Mutating a minibinder against an HTH domain-containing protein

The target is a helix-turn-helix (HTH) domain-containing protein from Lachnospiraceae, or possibly one domain of it. Its binding site is mostly helical, with a short stretch of loop, and mixes hydrophobic side chains with charged ones.

Target sequence: MDDLRNILPTGKSNAISARELAAKIGVSDRVLRDIVTEDRVKGIVICSSSAGYYLPANKDEIREFCNFMEKRAKHSFIAIQSALRALGEVEGQQTFIP

Starting minibinder, 84 residues: SEEELKLAATEVKAFELFSSEEPSEEGLKDLIEAMEGLSKDSLFEALDFAFAYGQLQIALSEDEKRKKRIQEMMKEVYEKFKDQ

A model of the two together, with the target as the first chain:
């Protein structure tokens, strides 16, 4: 299979949904994700948003997607810290025994 | 849930590894170990994050040694988990 460079639209505003892309190339959603992963490992920059996948039109779109991914990681870090804090509160509470 | 926390922790490890100026073998080992602990669906999400972010760091970096290191690490992760 040719890589996605000849299939994906260019520019964030032109993003194609995962469902639409999978249908266009005749694969399941899971197989599509495998193809996206393989193409990224090959060195193809593939961006995504809530609207779907796209090739970046310029370096600004690459940085924009990078910022999006970094925000996701920061939100994950915050969720972990909140969970750890909650576990500390449970561990610090006295076990009540009637 | 516990699985959601494992996925979140794994994504943080991928972020820390590939955002580093000198990605370490220890960081890669930690990432792989975290990925081995995930359910299959969470592994797909973690791989998606790691490869998207790793490739972005390669695309934005001007340090050719760092680019090569990240690409080699992404390939190692891919080969490890491609049959899962």
């Amino acid at each position: 299979m040719d890589d996605l460079r000849n299939i994906l639209p260019t520019g964030k505003s032109n993003a194609i949904s995962a469902r639409e892309l999978a249908a266009k190339i005749g694969v399941s959603d899971r197989v599509l994700r495998d193809i996206v992963t393989e193409d990224r490992v090959k060195g193809i920059v593939i961006c995504s948003s809530s609207a779907g996948y796209y090739l970046p039109a310029n370096k600004d779109e690459i940085r924009e997607f990078c910022n999006f991914m970094e925000k996701r990681a920061k939100h994950s870090f915050i969720a972990i810290q909140s969970a750890l804090r909650a576990l500390g509160e449970v561990e610090g509470q006295q076990t009540f025994i009637p | 849930s516990e699985e959601e926390l494992k996925l979140a922790a794994t994504e943080v490890k991928a972020f820390e590894l590939f955002s580093s100026e000198e990605p370490s073998e220890e960081g890669l080992k930690d990432l792989i170990e975290a990925m081995e602990g995930l359910s299959k669906d969470s592994l797909f999400e973690a791989l998606d994050f790691a490869f998207a972010y790793g490739q972005l760091q390669i695309a934005l970096s001007e340090d050719e040694k760092r680019k090569k290191r990240i690409q080699e690490m992404m390939k190692e992760v891919y080969e490890k988990f491609k049959d899962q």

Binder helix 1 lies along the target from Glu70 to Ala83. Helix 3 spans the target surface around Arg40, Phe65 and Met69, and helix 4 meets target Thr37, Glu38 and Val41. Each candidate mutates the template, meaning the best binder so far. All structures and binding effects here are computed, and only experiments could confirm them.

The first candidate, p.Ala8Val with p.Asp48His, is expected to weaken binding greatly. In the template, Ala8 rests against target Ser76 and Ile80, and binder Asp48 forms a salt bridge with target Arg40. The mutant cannot be placed reliably on the target, so crowding at position 8 and loss of the charge pair are only possible explanations.

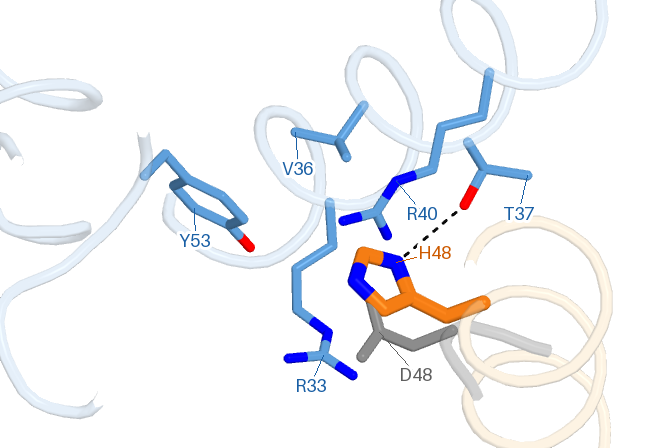
The p.Asp48His site, old side chain gray and new orange, with target Arg33, Val36, Thr37, Arg40 and Tyr53 in blue. Each close-up shows one of several predicted models, with close polar atoms joined by dashes; the text goes by what most predictions agree on, which may be fewer bonds.

For predicted binding, p.Phe44Tyr with p.Leu56Phe is strongly detrimental. Binder Phe44 only grazes target Arg30, Arg33 and Asp34, while binder Leu56 sits against target Phe65 and Cys66. A ring at position 56 may be too bulky, but there is no dependable model of the complex to show it.

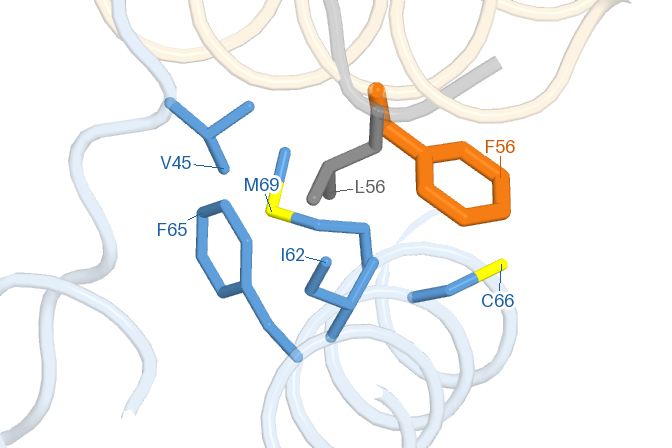
The p.Leu56Phe site with target Val45, Ile62, Phe65, Cys66 and Met69.

Combining p.Phe15Tyr and p.Ala52Val leaves a weaker predicted binder. Residue 15 keeps target Glu70 but exchanges Ala73 for Lys74 and Phe96. Binder Val52 retains the alanine's target neighbors, Arg40, Phe65 and Met69, while binder Gln55 moves its hydrogen bond from the backbone of target Gly43 to that of Ile46. The branched valine may be nudging helix 3, though either mutation could be responsible.

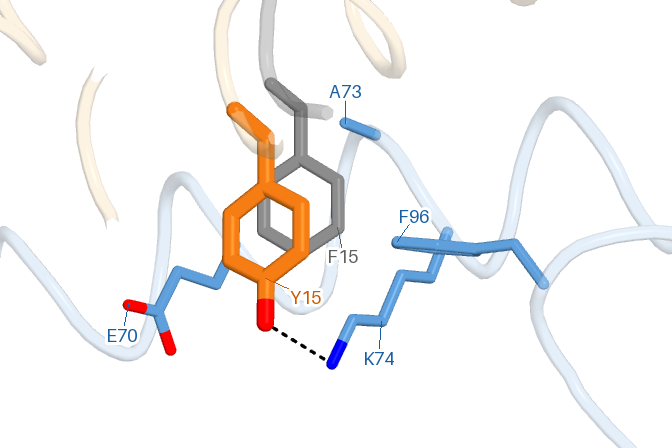
The p.Phe15Tyr site with target Glu70, Ala73, Lys74 and Phe96.

On its own, p.Leu5Asp is expected to leave binding about as is. The leucine touches target Ala83, whereas the aspartate finds no lasting partner, which suggests that this peripheral contact contributes little. The template keeps Leu5.

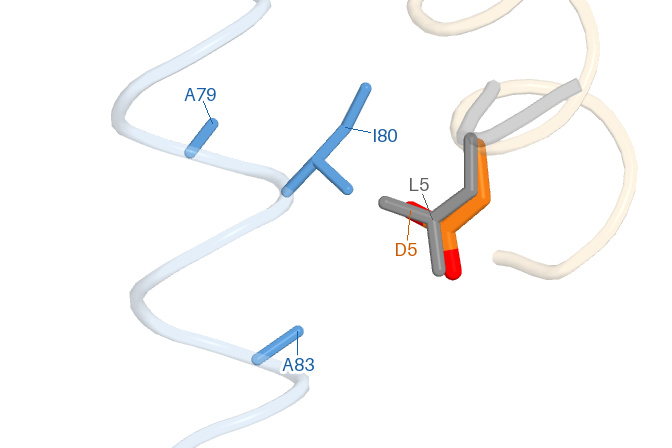
The p.Leu5Asp site with target Ala79, Ile80 and Ala83.

For modelled binding, p.Phe15Tyr with p.Phe49Trp is roughly neutral. Binder Tyr15 stays on target Glu70 and Ala73, and binder Trp49 adds target Ala73 to the existing contacts with Met69 and Arg72. These aromatic exchanges appear tolerated, hinting that valine was the problem in the earlier Tyr15 candidate. Neither is adopted.

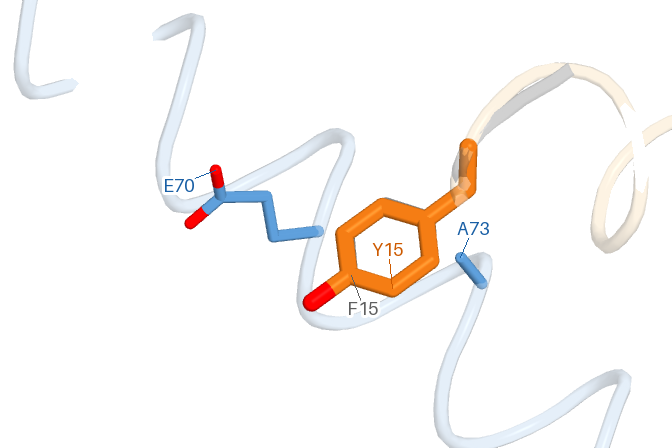
The p.Phe15Tyr site with target Glu70 and Ala73.

The mutation p.Gln57Glu yields a weaker binder in the prediction. The glutamine only brushes target Cys66 and Glu70, but glutamate puts a negative charge beside the latter, and binder Tyr53 loses its hydrogen bond to that same Glu70. Repulsion is the likely cause: even a position with little contact can carry a costly charge.

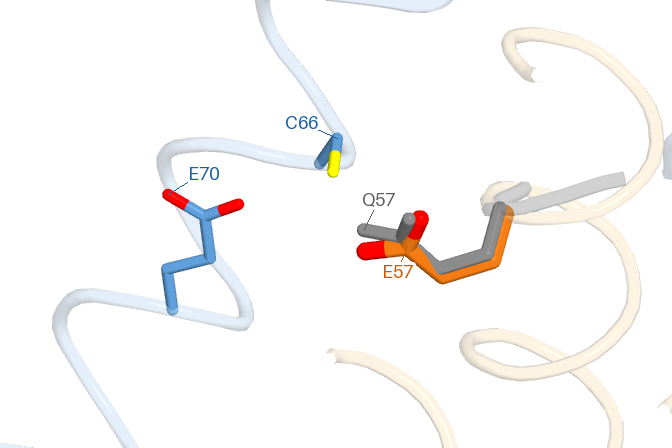
The p.Gln57Glu site with target Cys66 and Glu70.

Together, p.Phe51Tyr and p.Gln55Glu are expected to weaken binding sharply. Template Phe51 covers target Thr37 and Val41, and template Gln55 hydrogen-bonds to the backbone of target Gly43. Burying a new hydroxyl or charge here could be expensive, but the mutant's placement is too uncertain to tell.

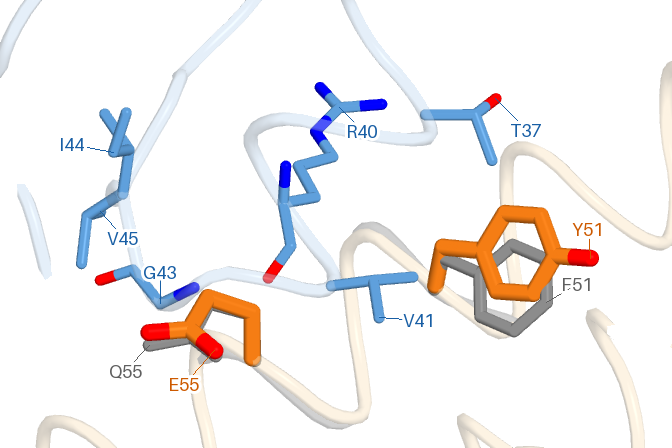
The p.Gln55Glu and p.Phe51Tyr sites with target Thr37, Arg40, Val41 and Gly43 to Val45.

For predicted binding, p.Glu11Ile with p.Phe44Asp is highly beneficial. Residue 11 gives up a salt bridge with target Arg72 and settles against Ala73 and Ser76. Binder Asp44 replaces a scarcely engaged ring and forms a salt bridge with target Arg33, while the backbone of binder Gln84 gains a hydrogen bond to target Arg30. Nonpolar packing on a helix and an acid beside arginines could both help, and their shares are unknown. This candidate becomes the template.

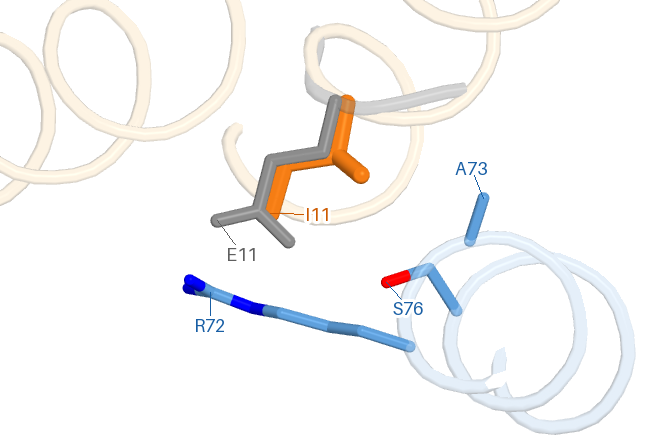
The p.Glu11Ile site with target Arg72, Ala73 and Ser76.

Introducing p.Phe15Gly and p.Leu60Met leaves a far weaker predicted binder. Glycine loses the ring's contacts with target Glu70 and Ala73, and it also tends to destabilize helices. Methionine keeps target Ile62, Arg63 and Cys66 but not Lys59. The missing ring looks the likelier cause, although it is not tested alone.

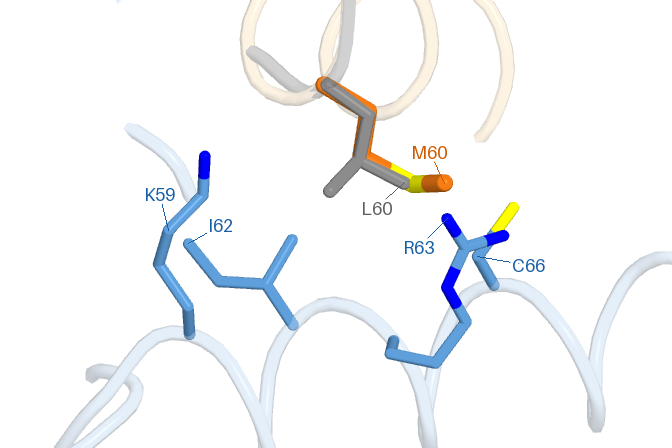
The p.Leu60Met site with target Lys59, Ile62, Arg63 and Cys66.

The pair p.Leu5Tyr and p.Lys40Glu is expected to weaken binding. Residue 5 shifts from target Ala83 to Ile80. Binder Glu40 removes a positive charge near target Arg30 but makes only glancing contact with it. Relieving that repulsion should help, so the contacts do not readily explain the loss.

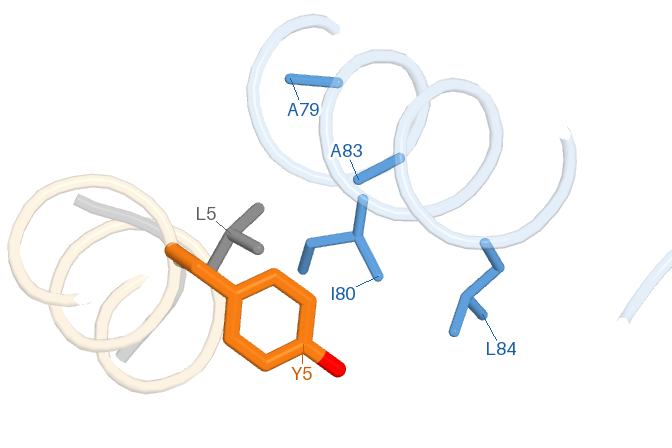
The p.Leu5Tyr site with target Ala79, Ile80, Ala83 and Leu84.

For computed binding, p.Ile11Glu with p.Tyr78Phe is very detrimental. Binder Glu11 regains its salt bridge with target Arg72 at the expense of the isoleucine's packing, and binder Asp44 loses its bridge to target Arg33. Binder Phe78 still lies against target Thr37, Glu38 and Val41, but lacks the hydroxyl that bonded to Glu38. Any of these losses may contribute.

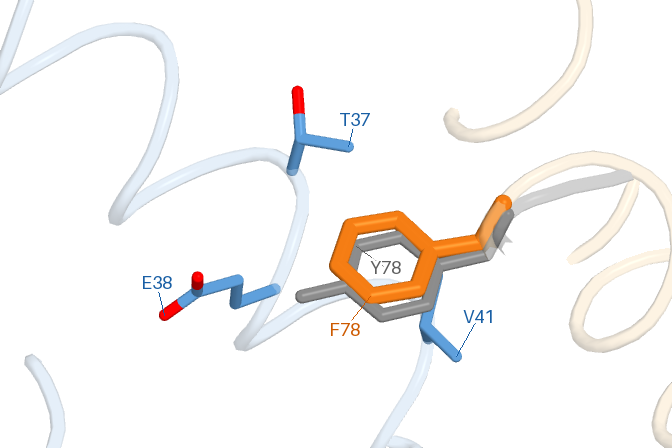
The p.Tyr78Phe site with target Thr37, Glu38 and Val41.

The single mutation p.Ala8Lys makes a stronger predicted binder. Lysine keeps the contacts with target Ser76 and Ile80 and also reaches Ala79. No salt bridge appears, so the gain probably comes from its long hydrocarbon stem lying along the target helix. Lys8 joins the template.

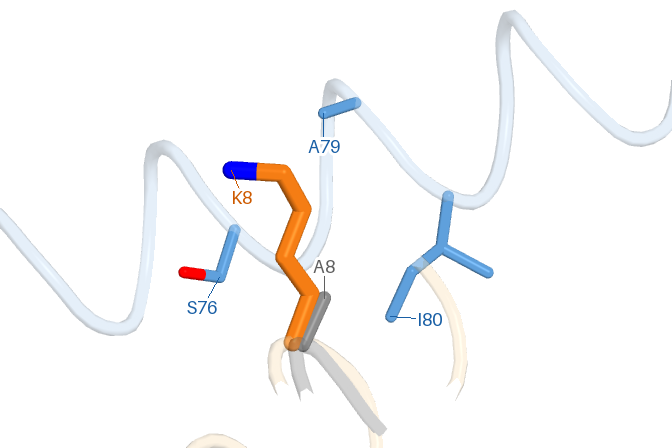
The p.Ala8Lys site with target Ser76, Ala79 and Ile80.

Adding p.Ala9Val and p.Lys40Gln is expected to leave binding essentially unchanged. Valine firms up a faint contact with target Ile80, and glutamine removes the like charge near target Arg30 without finding a partner. Both look helpful locally, yet no overall gain follows, and the template stays as it is.

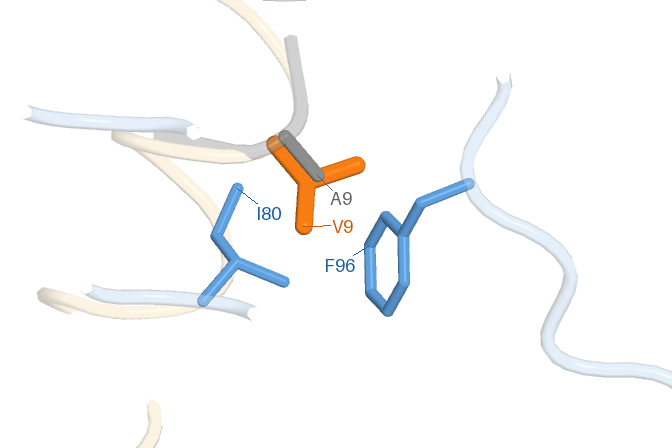
The p.Ala9Val site with target Ile80 and Phe96.

For predicted binding, p.Lys40Leu with p.Leu56Phe is severely detrimental. Binder Leu40 makes no stable contact, while binder Phe56 adds target Val45, Cys47 and Ile62 to Phe65 and Cys66. However, binder Gln55 switches from target Gly43 to Ile46, and binder Asp44 loses its packing against target Arg33. The ring may be displacing helix 3, which would also fit the earlier Phe56 candidate.

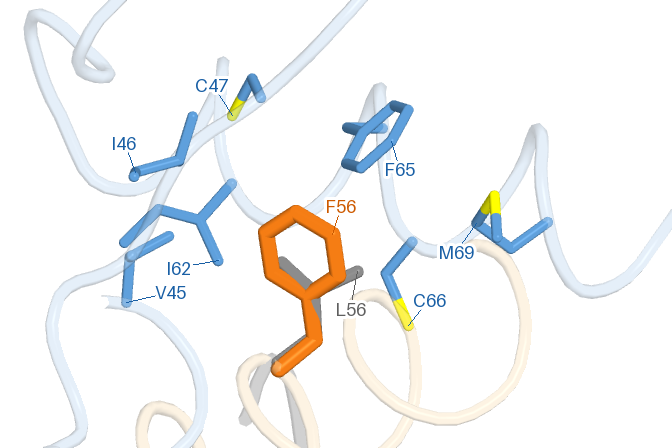
The p.Leu56Phe site with target Val45, Cys47, Ile62, Phe65 and Cys66.

Combining p.Gln55Ala and p.Leu56Ala leaves a stronger binder in the model. The hydrogen bond to target Gly43 and residue 56's contacts with target Phe65 and Cys66 disappear, and both alanines merely skim the surface. Elsewhere, binder Ile11 gains target Arg72 and binder Met74 gains target Val41, though binder Asp44 loses its salt bridge to target Arg33. Small, helix-favoring residues may let the whole binder seat better. Both enter the template.

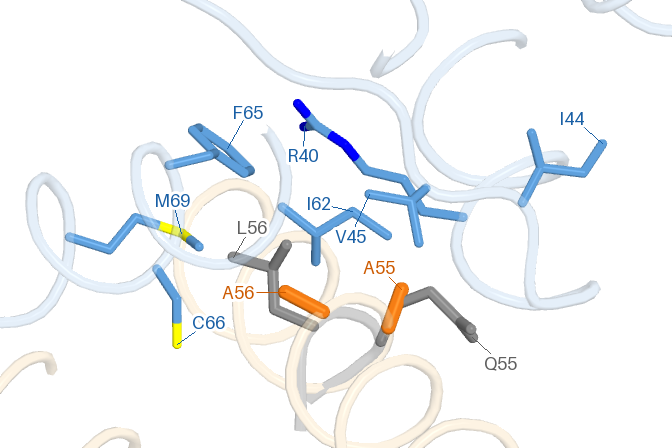
The p.Gln55Ala and p.Leu56Ala sites with target Arg40, Ile44, Val45, Ile62, Phe65, Cys66 and Met69.

The reversions p.Lys8Ala and p.Ile11Glu are expected to weaken binding greatly. Residue 8 loses target Ala79 and Ile80 while gaining Phe77, and residue 11 again trades packing for a salt bridge with target Arg72. Helix 1 seems to shift, since binder Leu5 and Ala9 also move onto target Phe77. The charge pair apparently cannot replace the lost fit.

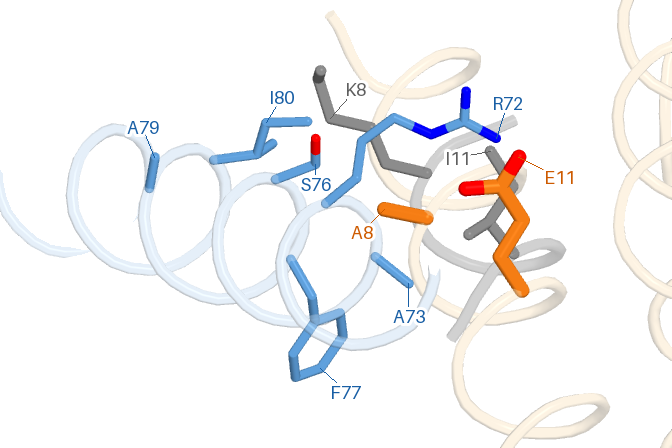
The p.Lys8Ala and p.Ile11Glu sites with target Arg72, Ala73, Ser76, Phe77, Ala79 and Ile80.

For modelled binding, p.Phe49Trp with p.Leu60Arg is strongly detrimental. Binder Trp49 keeps target Met69 and adds Arg72, while binder Arg60 keeps target Ile62 and Cys66 but loses Arg63. Because the tryptophan was tolerated in an earlier pairing, suspicion falls on the new positive charge near target Lys59 and Arg63.

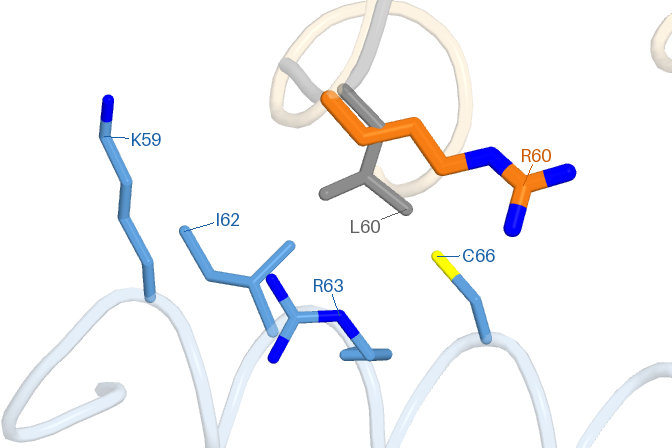
The p.Leu60Arg site with target Lys59, Ile62, Arg63 and Cys66.

Introducing p.Val12Leu and p.Gln57Phe leaves a much weaker predicted binder. Residue 12 holds target Phe77 but exchanges Ser76 for Ala73, and neighboring binder Ile11 loses target Arg72. Binder Phe57 now leans on target Cys66, and binder Ala55 on target Arg40. Extra bulk may disturb the fit, but the contacts do not reveal which mutation matters.

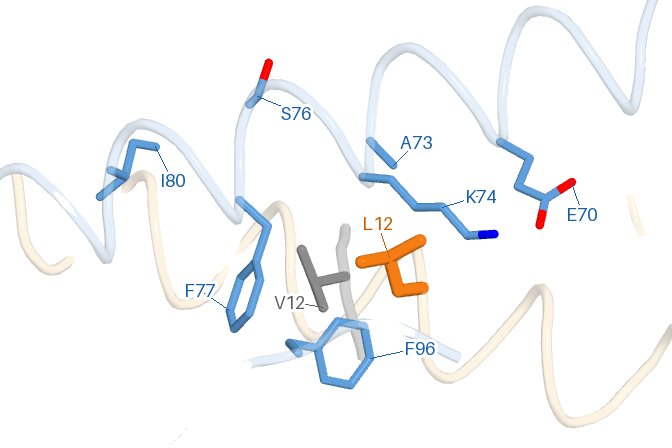
The p.Val12Leu site with target residues including Ala73, Ser76, Phe77 and Ile80.

The best design overall carries p.Ala8Lys, p.Glu11Ile, p.Phe44Asp, p.Gln55Ala and p.Leu56Ala. It is predicted to bind far better than the starting design, and its interface is modelled with confidence.

Final sequence: SEEELKLKATIVKAFELFSSEEPSEEGLKDLIEAMEGLSKDSLDEALDFAFAYGAAQIALSEDEKRKKRIQEMMKEVYEKFKDQ

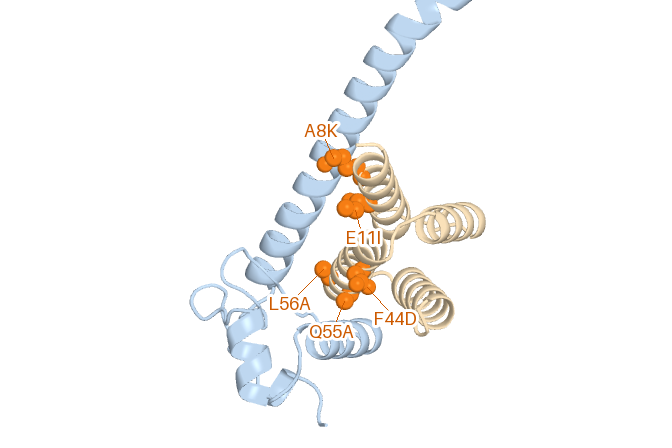
The final complex, target pale blue and binder pale orange, with side chains that differ from the start as orange spheres.

On binder helix 1, the predictions favor side chains that lay hydrocarbon along the target from Glu70 to Ile80: a long stem such as Lys8, branched Ile11 and Val12, and an aromatic ring at 15. On helix 3, they favor an acid at 44, which in the final model rests against target Arg33 and forms a salt bridge with Arg30. Binder Glu45 supplies the charge partner for target Arg72.

The favored helix 3 also keeps aromatic residues at 49, 51 and 53, small alanines at 52, 55, 56 and 59, and a leucine at 60 against target Ile62, Arg63 and Cys66. Binder Tyr53 and Tyr78 hydrogen-bond to target Glu70 and Glu38 respectively, while binder Gln71 and Met74 engage target Val41.

The predictions disfavor an acid at binder position 57. Less certainly, because the evidence comes from paired mutations, they also argue against glutamate at 11, glycine at 15, arginine at 60, added bulk at 52 or 56, and removing Asp48 or the Tyr78 hydroxyl. Overall, they favor helices that sit comfortably across the whole site over extra contacts from any one large side chain.